# Fitting a minibinder to the surface of RsfS

A tryptophan sits on a helix of the ribosomal silencing factor RsfS, offering a broad ring to pack against and a ring nitrogen that can donate a hydrogen bond. The surrounding site on this Bacillota protein combines a greasy loop, several strands and a scattering of acidic side chains. Here we compare variants of a 74-residue minibinder against that surface. All structures and binding outcomes below are computed, and none is measured.

Target sequence: MSSYDEAILAAKALSSKKGLDIQIIKIADVSVLADYMVIATGTSSTHVKALADEVEYKLDQAGISVSHIEGYRSNSWILLDYIDVIVNVFDDEARDFYDLERLWQDGESVDLTGIVD

Starting binder sequence: GRVRPGSPQGRRNARERQRSLRRLVPVLRRAARAARTEEDRRLALELASEVRHGKLNRQEVILALGFARAVLAQ

Folding the sequences together gives this model.
């Protein structure tokens, strides 16, 4: 499974648990951090955790183990590190404050039409 | 060909990515030179050292990059 396929699977997992404002940004050509940043918003601390748990569960079922999880106790920004894919789940306030979309404006947004709702 | 993150190949890939993150050190040092306050200059240099020595987790690296870009955009 390519890093693109991993990012898509993560976005589908987020969508299945009603993640908001789901985005995938290809950053491989503009950053050494990863190939893809996946970003979503949860409506509460419980929802943020549920979103992160669903990503880990679905990717694990596909044979893809997370390398590290950061911020799991924070409830405002949870990061799942899949090495070449980084999945970020924020609450509303943290999404706006950290503004990762602006950080990677030069990246390529992946068209999720027909892939997630 | 999928490589699991916790496998021997996945651990090698993680180390390769970590070494590549050191390429952010020149960016942070450039931010230090461009900083308008002593506080920002010292923070940029400290972050550069921490990145160089692999002392930051992924959230912290993302924040360091955001800080550097903000300083450079002033």
């Amino acid at each position: 499974m390519s890093s693109y396929d991993e990012a898509i699977l993560a976005a589908k997992a987020l969508s299945s648990k009603k993640g908001l404002d789901i985005q995938i940004i290809k950053i491989a050509d503009v950053s050494v951090l990863a190939d893809y940043m996946v970003i979503a918003t949860g409506t509460s601390s419980t929802h943020v955790k549920a979103l992160a748990d669903e990503v880990e569960y679905k990717l694990d079922q596909a044979g893809i183990s997370v390398s590290h999880i950061e911020g799991y106790r924070s409830n405002s920004w949870i990061l799942l590190d899949y090495i070449d894919v980084i999945v970020n789940v924020f609450d509303d306030e943290a999404r706006d404050f950290y503004d990762l979309e602006r950080l990677w404006q030069d990246g390529e947004s992946v068209d999720l039409t027909g892939i997630v709702d | 060909g999928r490589v699991r993150p916790g496998s021997p190949q996945g651990r090698r890939n993680a180390r390769e990515r970590q070494r590549s993150l050191r390429r952010l050190v020149p960016v942070l040092r450039r931010a230090a030179r461009a900083a308008r306050t002593e506080e920002d200059r010292r923070l940029a240099l400290e972050l550069a050292s921490e990145v160089r020595h692999g002392k930051l987790n992924r959230q912290e690296v993302i924040l360091a990059l955001g800080f550097a870009r903000a300083v450079l955009a002033q």

Each design is one edit away from the best design so far, which at first is the starting binder.

## Helix 3 along the target's tryptophans

Q59R changes a glutamine in the binder's helix 3 that lies against target E70, W77 and L79, with hydrogen bonds to E70 and the W77 backbone. The edit is likely a setback. Arginine keeps these contacts and adds a salt bridge to E70, but binder helix 1 loses some packing on target I83 and L33, which may outweigh the new charge pair.

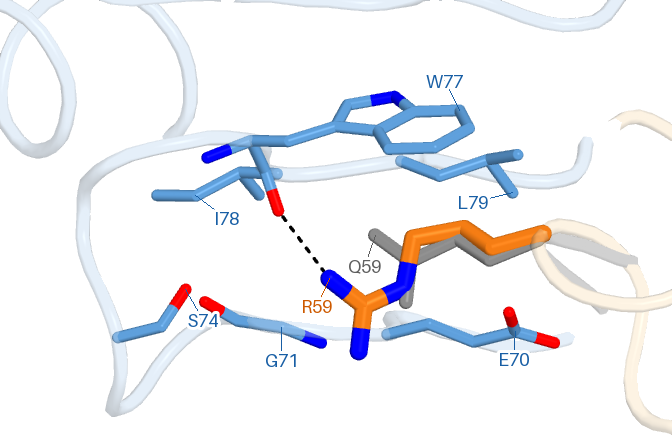
Q59R, with the old side chain in gray, the new one in orange, and target residues including E70, W77 and L79 in blue. In every panel, a dashed line is a polar contact in that particular model; the text counts only contacts that most of the models share.

I62F enlarges a binder isoleucine that rests on target W77 and W104. In this mutant, predicted binding is greatly diminished. Phenylalanine keeps W104 and reaches target I27 and L33, but leaves W77. The rigid ring probably cannot settle where the smaller, branched side chain does.

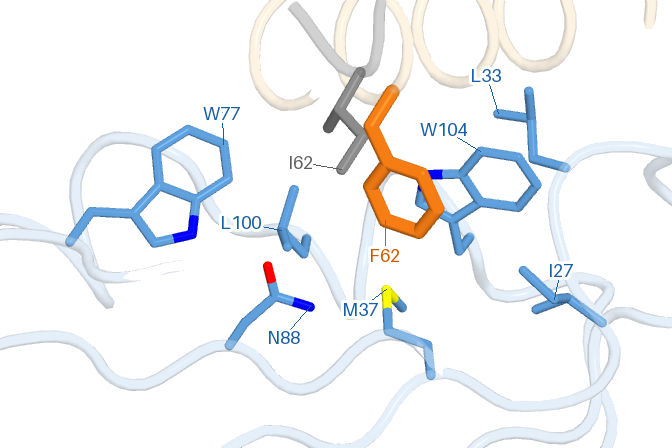
I62F among target I27, L33, W77 and W104.

Farther along helix 3, R69W replaces an arginine that touches target L103 and hydrogen-bonds to its backbone. When it is modeled, the complex is strongly destabilized. Tryptophan still touches L103, but the hydrogen bond disappears and the binder shifts. A flexible donor seems to suit this spot better than a broad ring.

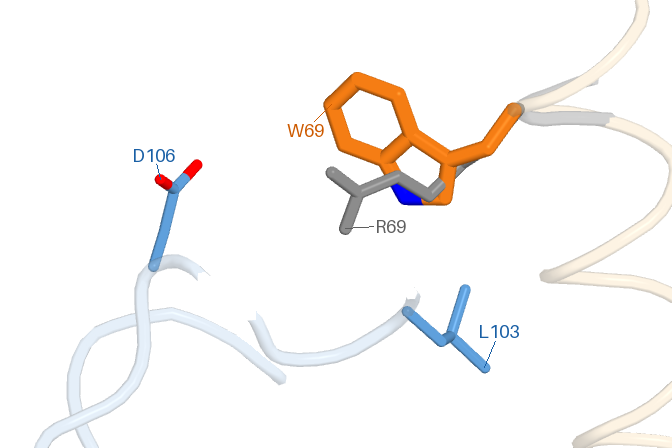
R69W beside target L103 and D106.

Q59L puts a hydrocarbon in place of the binder glutamine that meets target E70, W77 and L79. This is likely a major setback. The binder has no reliable predicted placement, so its new contacts cannot be read. Leucine's side chain cannot hydrogen-bond to the W77 backbone, which may explain why it costs more than arginine does.

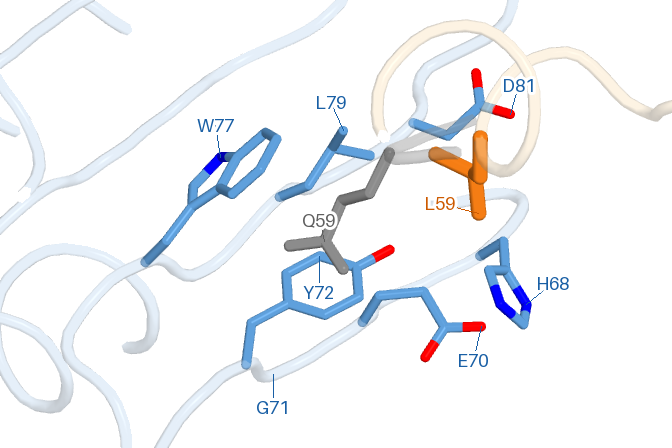
Q59L near target E70, W77 and L79.

## Around the target's S31–D35 loop

R17W edits a helix 1 arginine that forms salt bridges with target D35 and D84, bonds to the V32 backbone and leans on L33 and A34. The mutant's predicted binding is diminished. Tryptophan retains only the L33 contact, and the binder repositions. Removing a positive charge from beside the aspartates is a plausible cause.

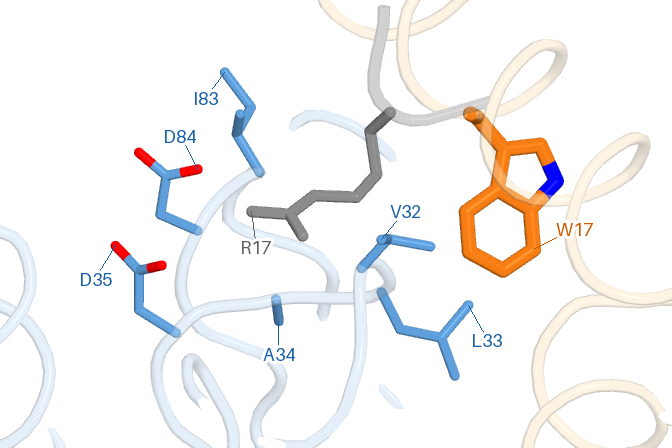
R17W with target V32, L33, D35 and D84.

L65E introduces an acid on helix 3, where leucine lies against target W104. When it is modeled, the complex is greatly stabilized, and this becomes the best design so far. Glutamate hydrogen-bonds to target S31 and nestles against S31 and L33. The binder also shifts, bringing its R17 to target H68 and D81 and its R2 to target E56. A polar tip may suit the loop's serine, though the wider rearrangement could contribute too.

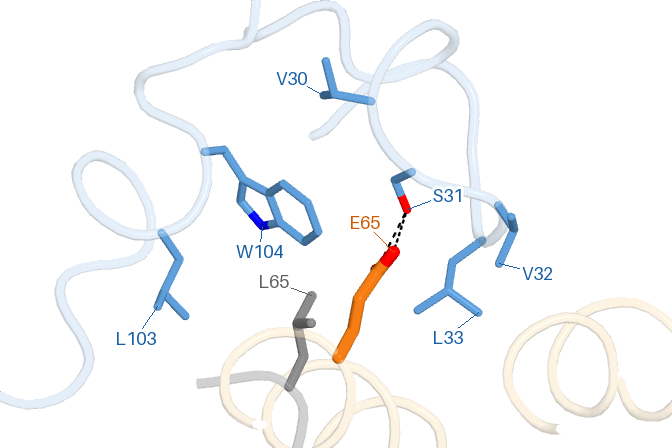
L65E with target S31, L33 and W104.

With L65E carried forward, E65Q swaps the glutamate touching target S31 and L33 for its neutral counterpart. It is likely a large step backward. Glutamine still bonds to S31 and touches L33 and W104, but the binder moves and its R2 and R17 lose their recently gained contacts. Since the shapes are so similar, the negative charge appears to matter, although no salt bridge at this position explains why.

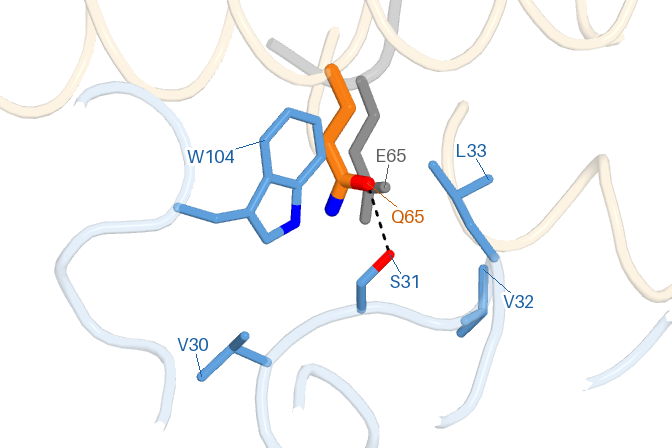
E65Q beside target S31, L33 and W104.

R23F replaces a helix 1 arginine that rests on target V32. Predicted binding falls sharply for this mutant. Phenylalanine only grazes V32, and the binder shifts, separating its R2 from target E56 and its R17 from H68 and D81. The ring may be a poor substitute for arginine's reach and charge, even beside a hydrophobic residue.

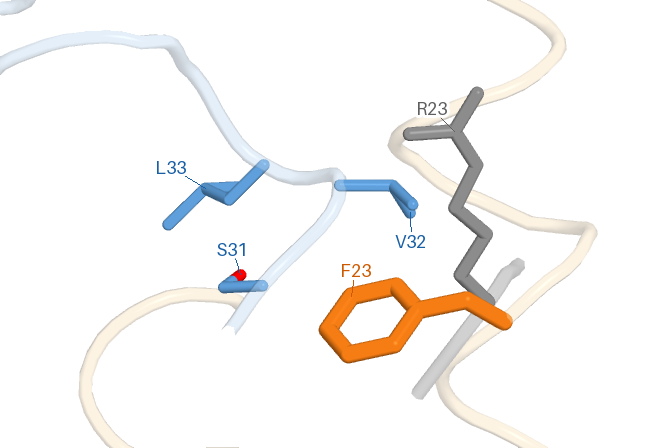
R23F near target S31, V32 and L33, with the old binder laid onto the new pose.

## Helix 3, from the strands to the loop

R58K shortens a binder arginine that pairs with target D81, packs against L79 and I86, and bonds to the L33 backbone. When it is modeled, the complex is destabilized. Lysine keeps the salt bridge and the main-chain hydrogen bond to target E70, but loses the bond to L33 as the binder shifts. It may bear the cost of a charge in greasy surroundings with less compensation.

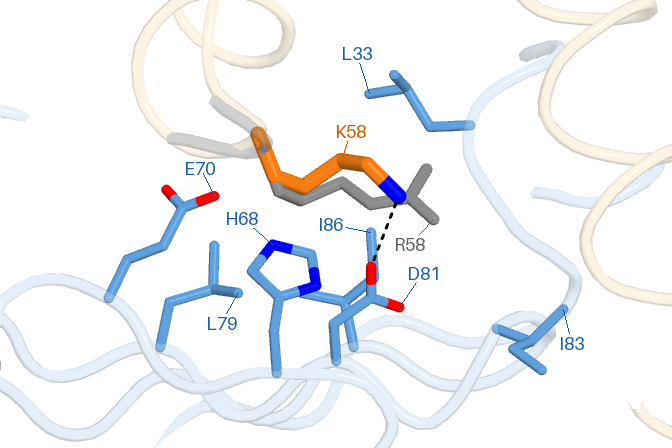
R58K among target L33, L79, D81 and I86.

R58L removes the charge from that same arginine, the partner of target D81 and L33. It is likely an improvement, making R58L+L65E the best design so far. Leucine fits against target H68, L79, D81 and I86 and keeps the main-chain bond to E70. The binder resettles, with its R11 reaching target M1, S3 and E6. These strands seem to favor nonpolar packing over a salt bridge.

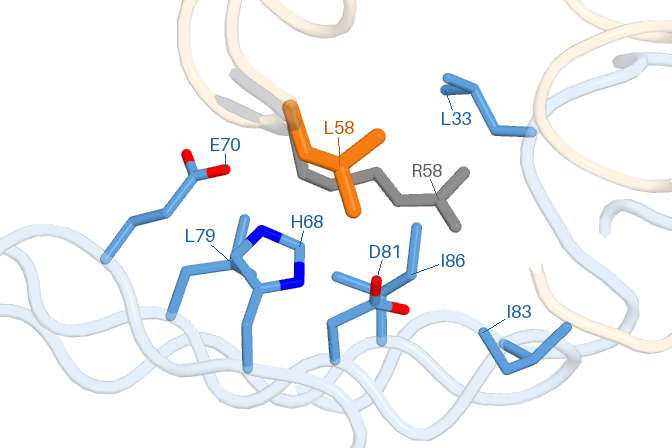
R58L among target H68, L79, D81 and I86.

On this new background, E65W replaces a glutamate that now hydrogen-bonds to target S31 and W104 and touches L33. The mutant is expected to bind more weakly. Tryptophan lies against the same residues without the hydrogen bonds, and binder R69 loses its bond to the target V30 backbone. Added bulk apparently cannot stand in for the carboxylate.

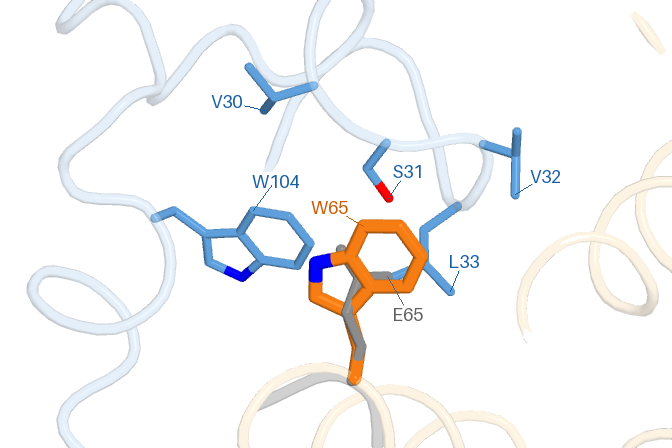
E65W with target S31, L33 and W104.

## The binder's opening loop and helix 1

N13D makes an acid of a binder loop asparagine that only brushes target I83. When it is modeled, the complex is essentially unaffected, and the edit is not kept. Aspartate stays just as peripheral, so its charge probably has little to act on.

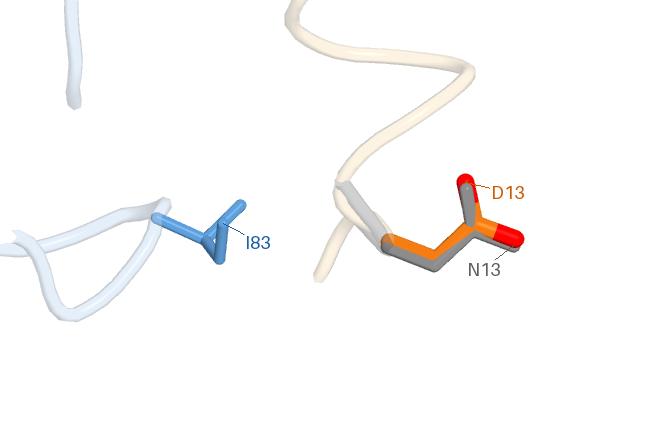
N13D beside target I83.

R2K alters a binder arginine that pairs with target D35, touches A34 and bonds to its backbone. The edit is likely a wash and is not carried forward. Lysine finds no lasting contact with the target, which suggests that these interactions near the end of the chain contribute little.

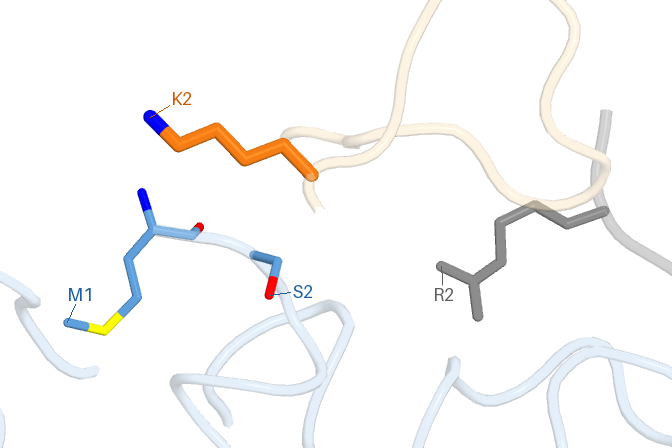
R2K near target M1 and S2, with the old binder laid onto the new pose.

R23D reverses the charge of the helix 1 arginine lying on target V32. This mutant's computed binding is diminished. Aspartate still touches V32, but binder E65 and R69 lose hydrogen bonds to target W104 and L103, respectively. Together with R23F, this suggests that a long, positive side chain helps seat the binder on this acidic target.

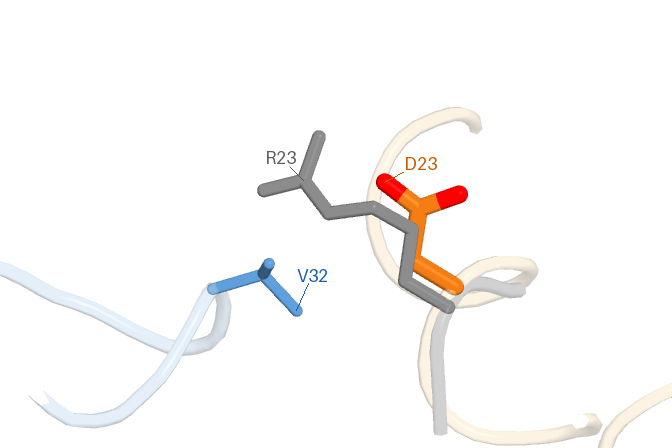
R23D beside target V32.

## The hydrophobic center and its rim

I62Y places a phenol ring where the binder's isoleucine meets target L33, W77, L100 and W104. When it is modeled, the complex is severely destabilized. Tyrosine keeps L33 and W104 and reaches M37, but gives up W77 and L100, while binder E65 loses its bond to W104. As with phenylalanine, an aromatic ring seems to fit this pocket poorly.

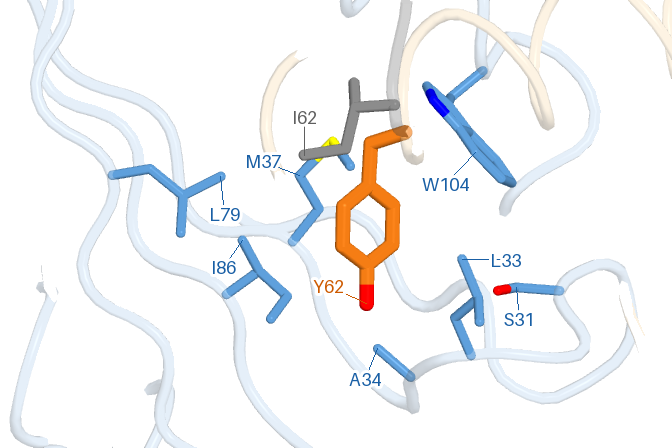
I62Y among target L33, M37 and W104.

R12I changes a binder loop arginine that bonds to the backbones of target V32, L33 and I83 and forms a salt bridge with D84. It is likely a setback. Isoleucine merely rests on I83, the binder shifts, and its R11 loses contacts with target M1, S3 and D84. Arginine probably pins this loop through polar bonds that a hydrocarbon cannot supply.

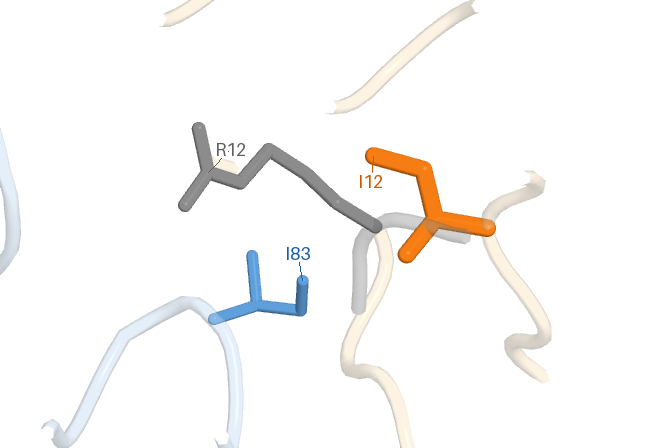
R12I beside target I83, with the old binder laid onto the new pose.

L58M gives the binder a more flexible side chain where leucine contacts target H68, L79, D81 and I86. Predicted binding is preserved in the mutant, and leucine stays. Methionine packs only against L79 and keeps the main-chain bond to target E70. Being uncharged and hydrophobic may matter more here than the exact fit.

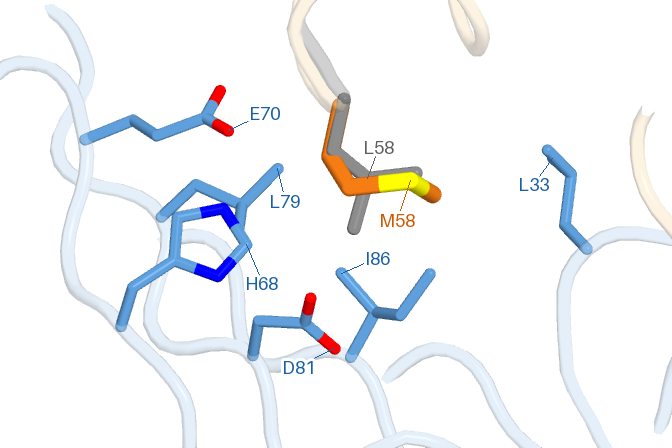
L58M among target H68, E70, L79 and I86.

A14L enlarges a helix 1 alanine that scarcely reaches target S67 and I83. When it is modeled, the complex is about as stable as before, so alanine remains. Leucine also just skims those residues, suggesting that there is no pocket to fill. Binder R4 gains salt bridges to target D35 and D84, with no evident benefit.

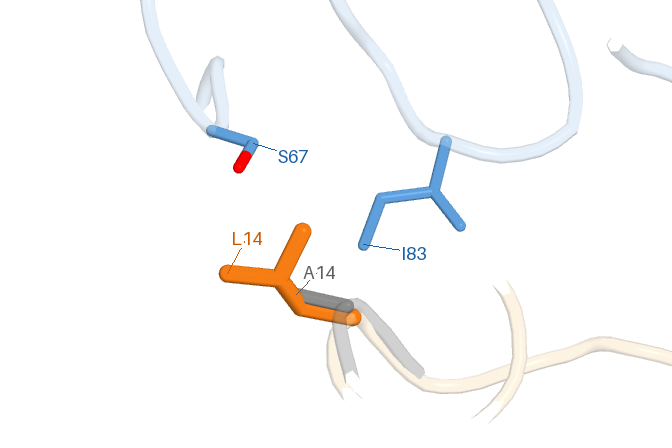
A14L near target S67 and I83.

E65N shortens and neutralizes the binder glutamate that bonds to target S31 and W104 and lies against L33. It is likely a step backward. Asparagine keeps the S31 bond and touches W104 without bonding to it, while binder I62 loses its packing on target W77 and W104. Like the other variants here, it points to a preference for glutamate's combination of reach and charge.

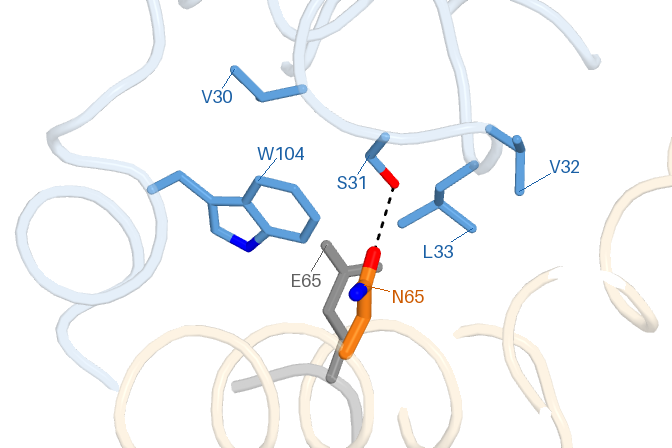
E65N with target S31, L33 and W104.

## The whole interface

The best design overall is R58L+L65E. It is predicted to bind far better than the starting binder, and its interface is modeled with confidence.

Final binder sequence: GRVRPGSPQGRRNARERQRSLRRLVPVLRRAARAARTEEDRRLALELASEVRHGKLNLQEVILAEGFARAVLAQ

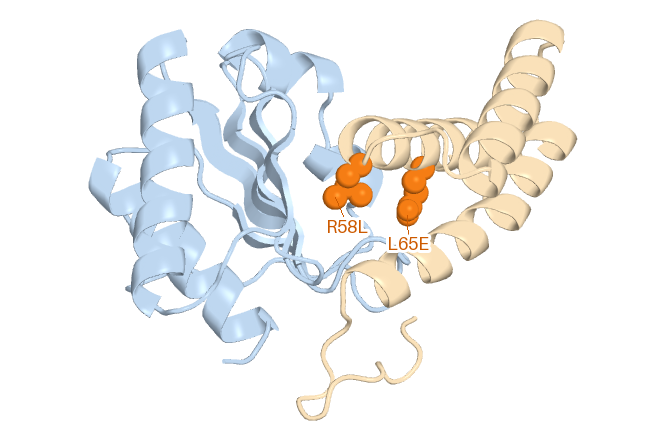
The final complex, with the target in pale blue, the binder in pale orange and the side chains changed by R58L+L65E as orange spheres.

The predictions favor a binder whose helix 3 combines aliphatic packing with well-placed hydrogen bonds. Binder position 58 does best with leucine or methionine against target L79, despite the nearby D81. Position 62 prefers isoleucine among target L33, W77, L100 and W104. Around them, the favored residues are glutamine at 59 for the target's W77 backbone, glutamate at 65 for S31 and W104, and arginine at 69 for the L103 backbone.

Outside that helix, the predictions favor arginines at binder positions 12 and 17, near the target's aspartates, and at 23, beside V32. Positions 2, 13 and 14 tolerate the edits tried. The changes to avoid, on this computed evidence, are aromatic rings at 17, 23, 62, 65 and 69, a positive charge at 58, leucine or arginine at 59, isoleucine at 12, aspartate at 23, and a neutral side chain at 65.